# Mutating a Minibinder Against Plexin-A2

The target is the IPT/TIG domain of human Plexin-A2.

Target sequence: PSVLSLNPIRGPESGGTMVTITGHYLGAGSSVAVYLGNQTCEFYGRSMSEIVCVSPPSSNGLGPVPVSVSVDRAHVDSNLQFEY

Starting binder sequence: SDKENLRQFKRALRLIAREAKKAIANGGSYYEFFINSEKGPRRFIRWIGRQAKRVGVSKAYKRAVKKAEKKYGKKNPYRVLAYVAKSVLKALN

Folding the sequences together gives this model.
């Protein structure tokens, strides 16, 4: 699996942004996890090309956080950031 | 910004409507996107309600839900979701 892009790349500190992560083979595993920094992005849906999740309220205020994706507990390499 | 939040909401509503229509049209071959055919779409309906409140269109949302459930029943959450997403999007335009 691979990760290509994030839309939107920004959202309010209070959370609630529906974030779409686009990539390849994202539906190939049985489980998916997305993190915005150290916090879980609440999983809503996926296909082979997309993961959709909802951002939590930021625990660290404003600023960029790394986007981490795993498929079946295996890290998918990503340089993506989401900015609160 | 309020402008960016509104733009992102409209984008999300278009995505949600698209996926709900696929699920309806294919009779379950697209249940994967929603994970669980009943709980998945209801989660999206609730998210729309929260965002509608945030941007000041809760009345349009509540009206859309009531109309959709009257028309399709509560047992057809894909059709309710598609209707609600489209109705709220229309209210924002």
């Amino acid at each position: 699996p691979s990760v290509l892009s994030l839309n939107p790349i920004r959202g309010p500190e209070s959370g609630g942004t529906m974030v779409t992560i686009t990539g390849h083979y994202l539906g190939a595993g049985s489980s998916v996890a997305v993190y915005l920094g150290n916090q879980t992005c609440e999983f809503y849906g996926r296909s082979m090309s997309e993961i959709v999740c909802v951002s939590p309220p930021s625990s660290n205020g404003l600023g960029p956080v790394p986007v981490s994706v795993s498929v079946d507990r295996a890290h998918v390499d990503s340089n993506l950031q989401f900015e609160y | 910004s309020d402008k960016e939040n509104l733009r992102q909401f409209k984008r999300a509503l278009r995505l949600i409507a698209r996926e709900a229509k696929k699920a309806i049209a294919n009779g379950g071959s697209y249940y994967e996107f929603f994970i669980n055919s009943e709980k998945g779409p209801r989660r999206f309906i609730r998210w729309i309600g929260r965002q509608a409140k945030r941007v000041g269109v809760s009345k349009a949302y509540k009206r859309a839900v009531k109309k959709a459930e009257k028309k399709y029943g509560k047992k057809n959450p894909y059709r309710v979701l598609a209707y609600v997403a489209k109705s709220v999007l229309k209210a924002l335009n």

All structures and binding outcomes described here are computational predictions, not measurements.

## Round 1: arginine 54 to tyrosine

Arg54, in the binder's second helix, hydrogen-bonds to the backbone of target Gly15. Replacing it with tyrosine is predicted to weaken binding greatly, and the starting design remains the current lead.

The mutant cannot be placed reliably on the target. A stiff aromatic ring may fit poorly where flexible arginine reaches toward a loop.

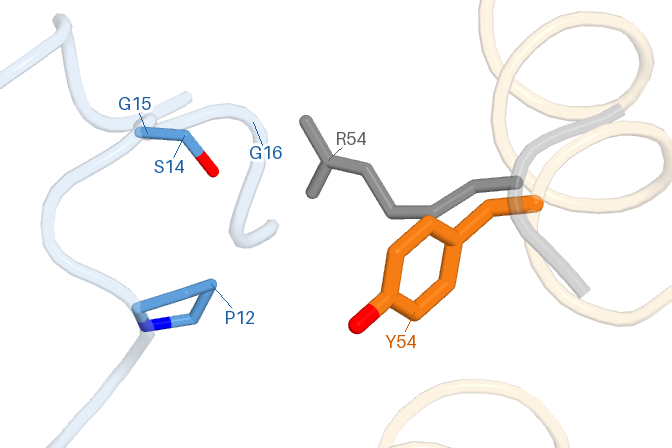
Arginine 54 to tyrosine, with the old side chain gray, the new one orange, and target Pro12, Ser14, Gly15 and Gly16 blue. Here and below, any dashes link polar atoms that lie close in one sampled model; only those that persist from model to model count as bonds in the text.

## Round 2: asparagine 5 to leucine, glutamate 32 to tryptophan, phenylalanine 33 to histidine

Asn5, in the binder's first helix, has no stable partner. In the binder's loop, Glu32 grazes target Gly27 and Arg46, while Phe33 rests against Gly45, Arg46 and Val52 and pairs its backbone with that of Arg46. Predicted affinity falls, and the mutations are dropped.

Leu5 reaches target Pro12 and Trp32 meets Ser47. His33 keeps the Arg46 contacts but loses Gly45 and Val52. A smaller, more polar ring may cover this patch less well, though its effect is not isolated.

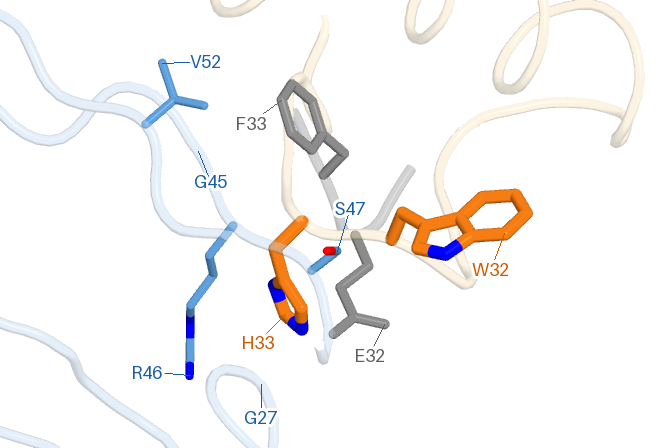
Phenylalanine 33 to histidine and glutamate 32 to tryptophan, near target Gly45, Arg46, Ser47 and Val52.

## Round 3: glutamine 8 to asparagine, tyrosine 30 to lysine, proline 41 to alanine

Binder Gln8, in the first helix, lies against target Pro8. Binder Tyr30 in the loop and Pro41 in the second helix make no lasting target contact. The variant ranks higher and becomes the current lead.

Asn8 still touches target Pro8, and binder Glu4 gains a salt bridge to target Arg10, although binder Arg18 loses its bridge to Glu50. The shorter side chain may let the first helix settle differently, and removing proline may steady the second. No single mutation can take the credit.

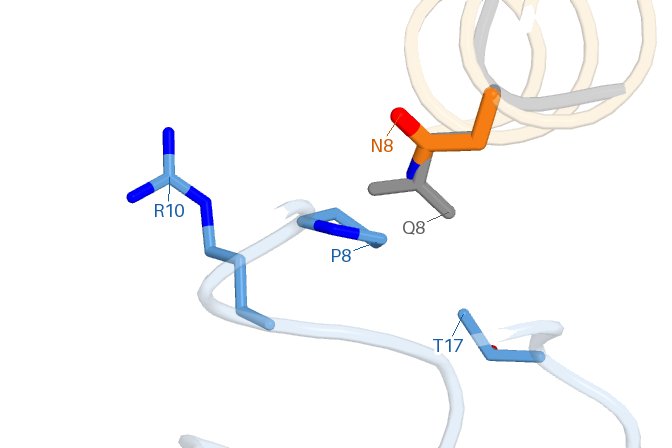
Glutamine 8 to asparagine, beside target Pro8, Arg10 and Thr17.

## Round 4: phenylalanine 33 to glutamine, arginine 50 to tyrosine

In the current lead, Phe33 only brushes target Arg46, and Arg50 in the second helix hydrogen-bonds to target Tyr44. Predicted affinity holds about level, so the lead stands.

Gln33 stays peripheral and Tyr50 has no stable partner. New hydrogen bonds from binder Asn8, Asn36 and Arg43 to the target backbone may offset the lost one.

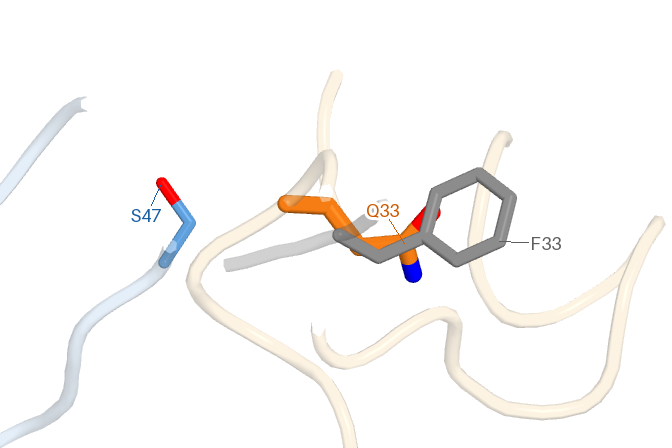
Phenylalanine 33 to glutamine near target Ser47, with the old binder overlaid on the new pose.

## Round 5: tryptophan 47 to tyrosine

Trp47, in the binder's second helix, sits against target Met18, Tyr44 and Val54 and hydrogen-bonds to the Gly16 backbone. Tyrosine here is predicted to strengthen binding and is carried forward.

Tyr47 preserves all these contacts, since it too combines an aromatic face with a hydrogen-bond donor. Binder Asn8 adds contacts with target Arg10 and Thr17, and binder Gln51 closes against Gly16. The smaller ring plausibly lets both helices seat more snugly.

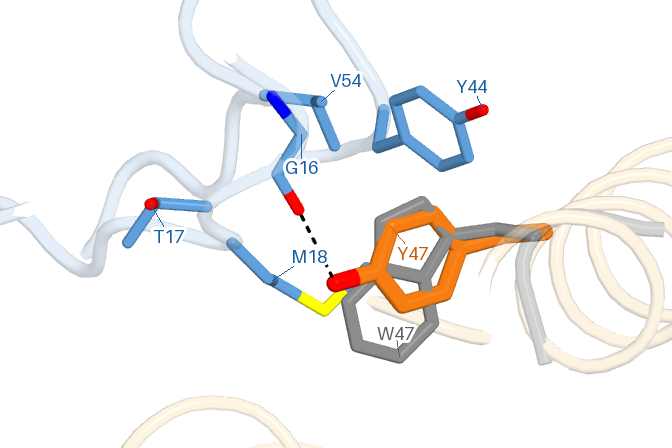
Tryptophan 47 to tyrosine, among target Gly16, Met18, Tyr44 and Val54.

## Round 6: asparagine 8 to glutamine, asparagine 26 to serine, lysine 30 to aspartate

Binder Asn8 touches target Pro8 and Thr17 and bonds to the Arg10 backbone. Binder Asn26 has no target partner, and Lys30 skims target Arg46. The variant ranks about equally and is not kept.

Gln8 retains only the backbone bond, while Ser26 and Asp30 stay unengaged. Binder Glu4 loses its salt bridge, but binder Asn5 gains a hydrogen bond to target Ser14, which may partly compensate.

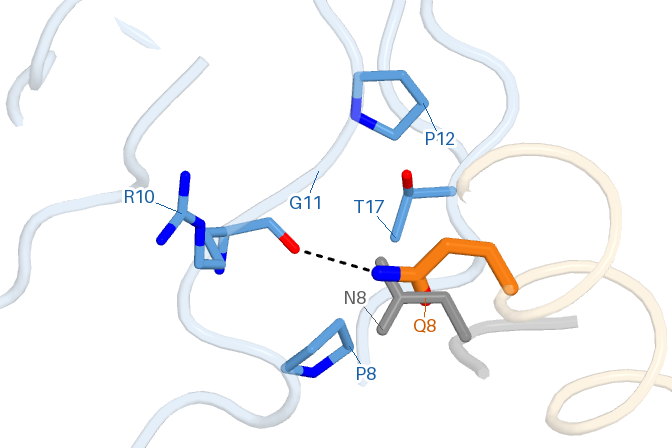
Asparagine 8 to glutamine, near target Pro8, Arg10 and Thr17.

## Round 7: arginine 11 to serine

From the first helix, binder Arg11 lies along target Asn7 and hydrogen-bonds to its backbone and to Thr20. Serine leaves predicted binding essentially unchanged, and the lead keeps arginine.

Ser11 makes no lasting target contact. Arginine's bonds may be worth little overall, as often happens when a flexible side chain can bond equally well to water.

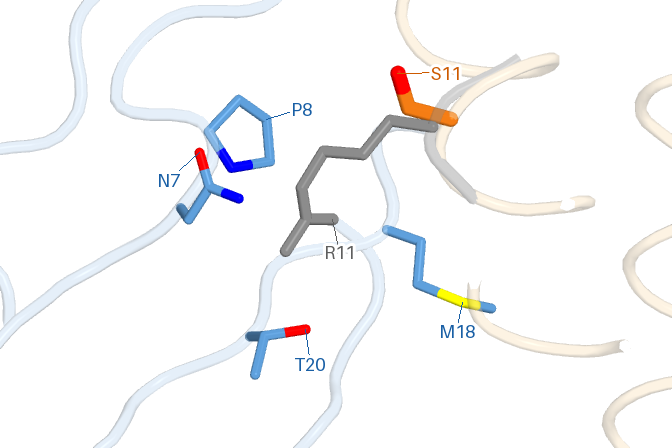
Arginine 11 to serine, beside target Asn7, Pro8, Met18 and Thr20.

## Round 8: phenylalanine 44 to leucine

Phe44, in the binder's second helix, covers target Met18, Tyr44 and Val52. Predicted affinity probably falls with leucine, though the result is uncertain, and the mutation is set aside.

Leu44 reaches only Tyr44. It is still hydrophobic but covers less of the target's strands, a loss that new contacts from binder Lys30 and Tyr31 may soften.

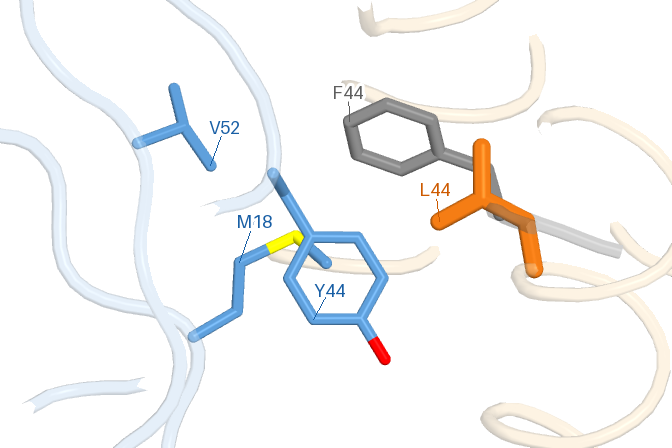
Phenylalanine 44 to leucine, facing target Met18, Tyr44 and Val52.

## Round 9: phenylalanine 44 to leucine, arginine 54 to alanine

The same mutation over the hydrophobic patch now accompanies removal of binder Arg54, which hydrogen-bonds to target Ser14 and the Gly15 backbone. The pair ranks alongside the current lead without replacing it.

Leu44 again touches only target Tyr44, and Ala54 has no stable partner. Any cost of leucine therefore looks small. Arg54 also seems dispensable here, suggesting that round 1 reflects the arrival of tyrosine more than the loss of arginine.

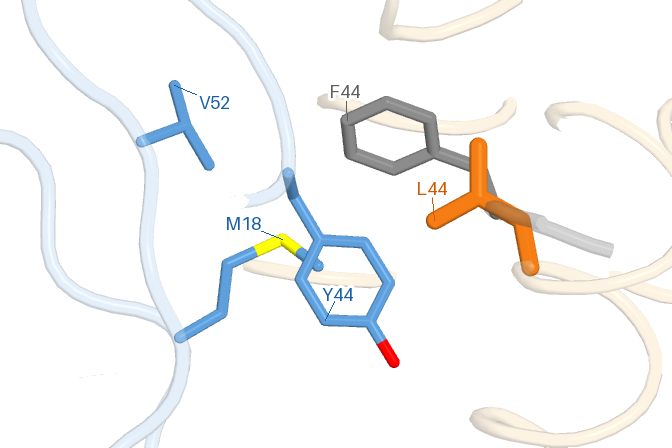
Phenylalanine 44 to leucine in the double mutant, with target Met18, Tyr44 and Val52.

## Round 10: glutamate 19 to alanine, lysine 21 to alanine

Neither Glu19 nor Lys21, both in the binder's first helix, holds a target contact. Together the mutations are predicted to boost binding, giving a new lead.

The alanines do not engage the target either, so direct contacts cannot explain the gain. Elsewhere, binder Asn36 and Arg43 now bond to the backbones of target Arg46 and Tyr44. Alanine may stabilize the helix, and removing Glu19 may ease repulsion from target Glu50, which lies near it in the starting design.

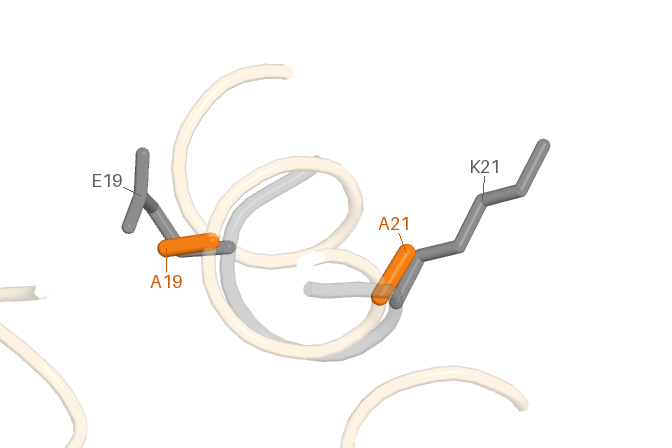
Glutamate 19 to alanine and lysine 21 to alanine, with no target residue near enough to show.

## Round 11: phenylalanine 44 to leucine

In the new lead, Phe44 still spans target Met18, Tyr44 and Val52. This time leucine makes little difference to predicted affinity, and phenylalanine stays.

Leu44 once more keeps only Tyr44, but binder Leu15 now reaches target Val52. A neighboring hydrophobic side chain may be covering part of the vacated surface.

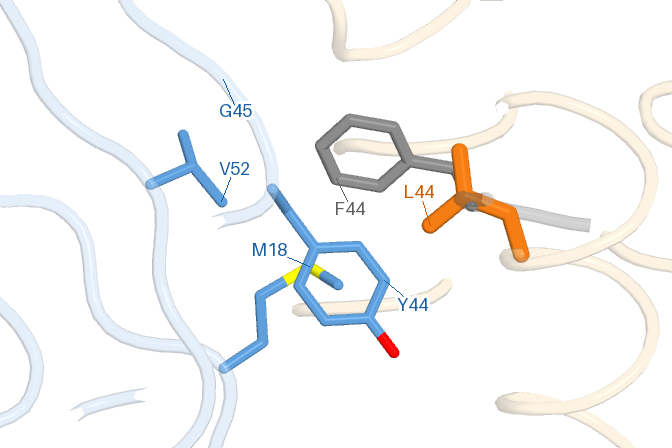
Phenylalanine 44 to leucine, near target Met18, Tyr44, Gly45 and Val52.

## Round 12: glutamate 4 to glutamine, alanine 12 to tyrosine, tyrosine 47 to tryptophan

Binder Glu4 forms a salt bridge with target Arg10 and touches Gly11. Binder Ala12 and Tyr47 both meet target Met18, with Tyr47 also engaging Gly16, Tyr44 and Val54. Predicted affinity falls sharply, and the variant is discarded.

No dependable bound structure emerges. Tyr12 is the main suspect, because a large ring could collide with target Met18 where only a methyl group sat, and earlier leads accommodate Trp47. The combined mutations leave this unproven.

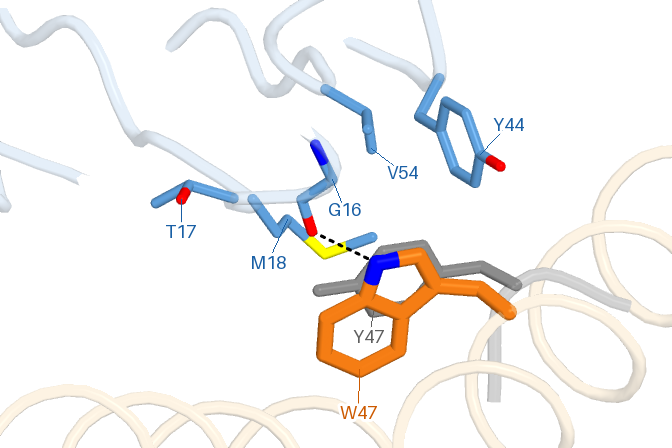
Tyrosine 47 to tryptophan, with target Gly16, Met18, Tyr44 and Val54.

## Round 13: glycine 27 to aspartate, phenylalanine 44 to leucine, tyrosine 47 to tryptophan

Gly27 in the binder's loop has no target partner, whereas binder Phe44 and Tyr47 share target Met18 and Tyr44. This combination is predicted to diminish binding and is not adopted.

Asp27 stays unengaged, Leu44 loses target Met18 and Val52, and Trp47 misses Tyr44. Binder Asn8 also gives up the contacts it gained in round 5. That fits a preference for tyrosine at position 47, although the other mutations may contribute.

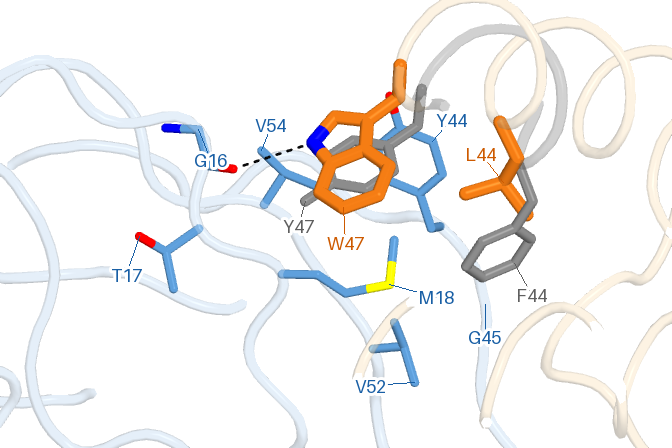
Tyrosine 47 to tryptophan and phenylalanine 44 to leucine, over target Met18, Tyr44, Val52 and Val54.

## Round 14: glutamate 4 to phenylalanine, arginine 11 to valine, leucine 15 to glutamine

Along the binder's first helix, Glu4 pairs with target Arg10, Arg11 bonds to target Asn7, and Leu15 leans on target Met18. The triple mutant ranks lower, leaving the lead in place.

Phe4 only skims target Pro12 and Gly16, Val11 loses contact, and Gln15 still meets Met18. Since Arg11 seemed expendable in round 7, the cost may lie in the other mutations or in valine's poor fit to helices.

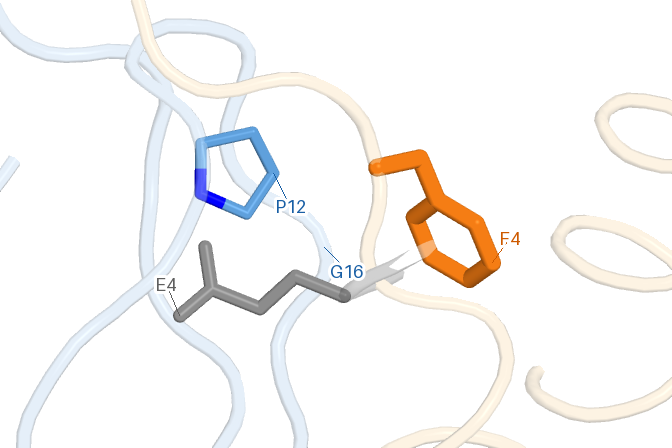
Glutamate 4 to phenylalanine near target Pro12 and Gly16, with the old binder overlaid on the new pose.

## Round 15: asparagine 5 to glutamine, arginine 43 to asparagine, glutamine 51 to asparagine

Binder Asn5 touches target Pro12. In the second helix, Arg43 and Gln51 lie against target Tyr44 and Gly16 respectively, each bonding to its partner's backbone. Predicted binding scarcely moves, and the lead is unchanged.

Asn43 still touches Tyr44, but both backbone bonds disappear, and Gln5 and Asn51 make only glancing contact. A new salt bridge between binder Arg50 and target Glu42 may balance these losses.

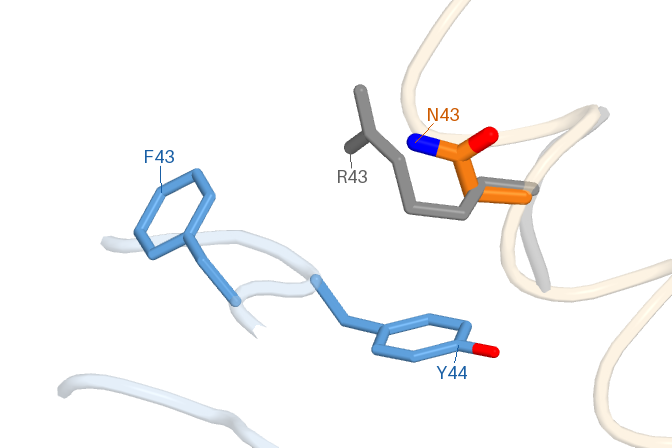
Arginine 43 to asparagine, beside target Phe43 and Tyr44.

## Round 16: glutamate 4 to glutamine, glutamate 32 to serine, phenylalanine 34 to tryptophan

Binder Glu4 bridges to target Arg10. In the binder's loop, Glu32 brushes target Ser47 and Phe34 rests on target Arg46, Glu50 and Val52. The variant ranks roughly level and is not carried forward.

Gln4 stays against Arg10 and Gly11 without the salt bridge, and Ser32 remains peripheral. Trp34 adds target Met18 and Gly45 and a hydrogen bond to Glu50, so gains and losses may cancel. Tolerance of Gln4 also strengthens the suspicion of Tyr12 in round 12.

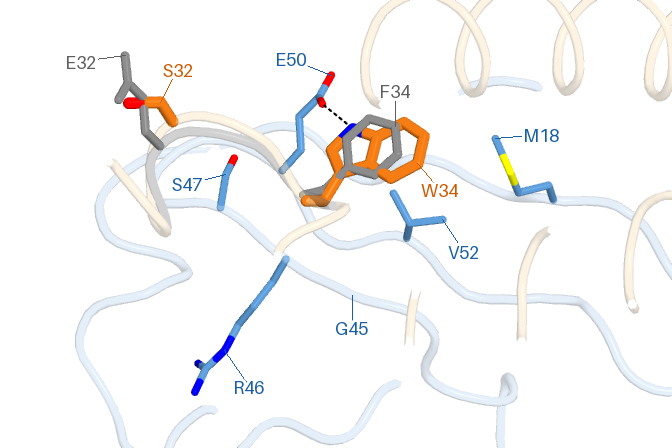
Phenylalanine 34 to tryptophan and glutamate 32 to serine, near target Met18, Arg46, Ser47, Glu50 and Val52.

## Round 17: leucine 15 to arginine, arginine 43 to asparagine

Binder Leu15 contacts target Met18, while binder Arg43 lies on target Tyr44 and bonds to its backbone. The mutations are predicted to weaken binding slightly and are dropped.

Arg15 trades Met18 for a hydrogen bond to target Thr20 and a salt bridge to Glu50. Asn43 touches Tyr44 without bonding. The new polar contacts may not quite repay those lost, since charged groups must shed water to pair.

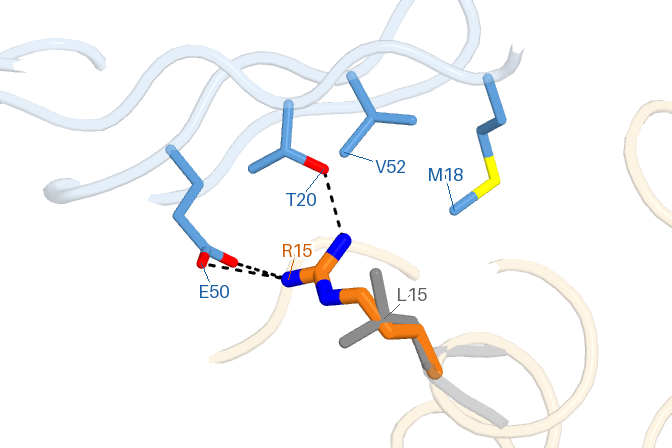
Leucine 15 to arginine, among target Met18, Thr20, Glu50 and Val52.

## Round 18: phenylalanine 34 to tryptophan, arginine 43 to threonine

Binder Phe34 covers target Arg46, Glu50 and Val52, and binder Arg43 engages target Tyr44. With both mutated, predicted affinity falls steeply, and the lead stands.

Trp34 again reaches target Met18 and bonds to Glu50. Thr43 touches Tyr44 but loses the backbone bond, and binder Arg11 and Tyr31 lose theirs to target Asn7 and Met48. These changes do not readily explain so large a drop. Because Trp34 and Asn43 are each tolerated in other variants, threonine's branched side chain may disturb the helix, or this pairing may be incompatible.

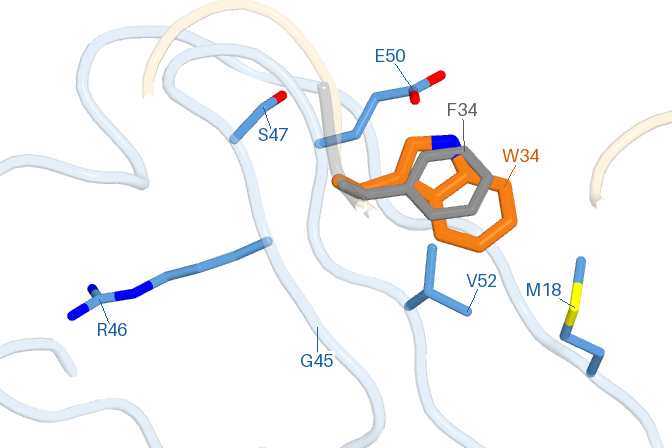
Phenylalanine 34 to tryptophan, with target Met18, Arg46, Glu50 and Val52.

## The final design and what the target wants

The best design is the lead from round 10, which ranks far higher than the start and has a confidently predicted interface. It carries glutamine 8 to asparagine, glutamate 19 to alanine, lysine 21 to alanine, tyrosine 30 to lysine, proline 41 to alanine and tryptophan 47 to tyrosine.

Final binder sequence: SDKENLRNFKRALRLIARAAAKAIANGGSKYEFFINSEKGARRFIRYIGRQAKRVGVSKAYKRAVKKAEKKYGKKNPYRVLAYVAKSVLKALN

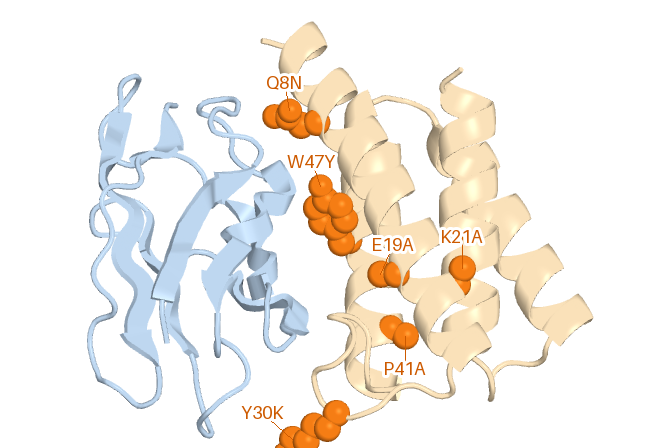
The final complex, with the target pale blue, the binder pale orange and side chains that differ from the start as orange spheres.

The predictions favor hydrophobic cover over target Met18, Tyr44, Val52 and Val54, supplied by binder Ala12, Leu15, Ile16, Phe34, Phe44 and Tyr47. The clearest preference is tyrosine over tryptophan at position 47. Position 12 probably needs to stay small and position 15 nonpolar, while phenylalanine has at most a modest edge over leucine at 44.

Around this core, the favored design uses binder Asn8, Tyr31, Asn36, Arg43, Gln51 and Arg54 to hydrogen-bond to the target backbone, and Glu4 to pair with target Arg10. Several of these polar contacts appear replaceable, and extra ones need not raise predicted affinity. Away from the interface, alanines at binder positions 19, 21 and 41 accompany gains, though none is tested alone.

The predictions argue against tyrosine at binder position 54 and, less certainly, against a bulky ring at 12 or threonine at 43 alongside tryptophan at 34.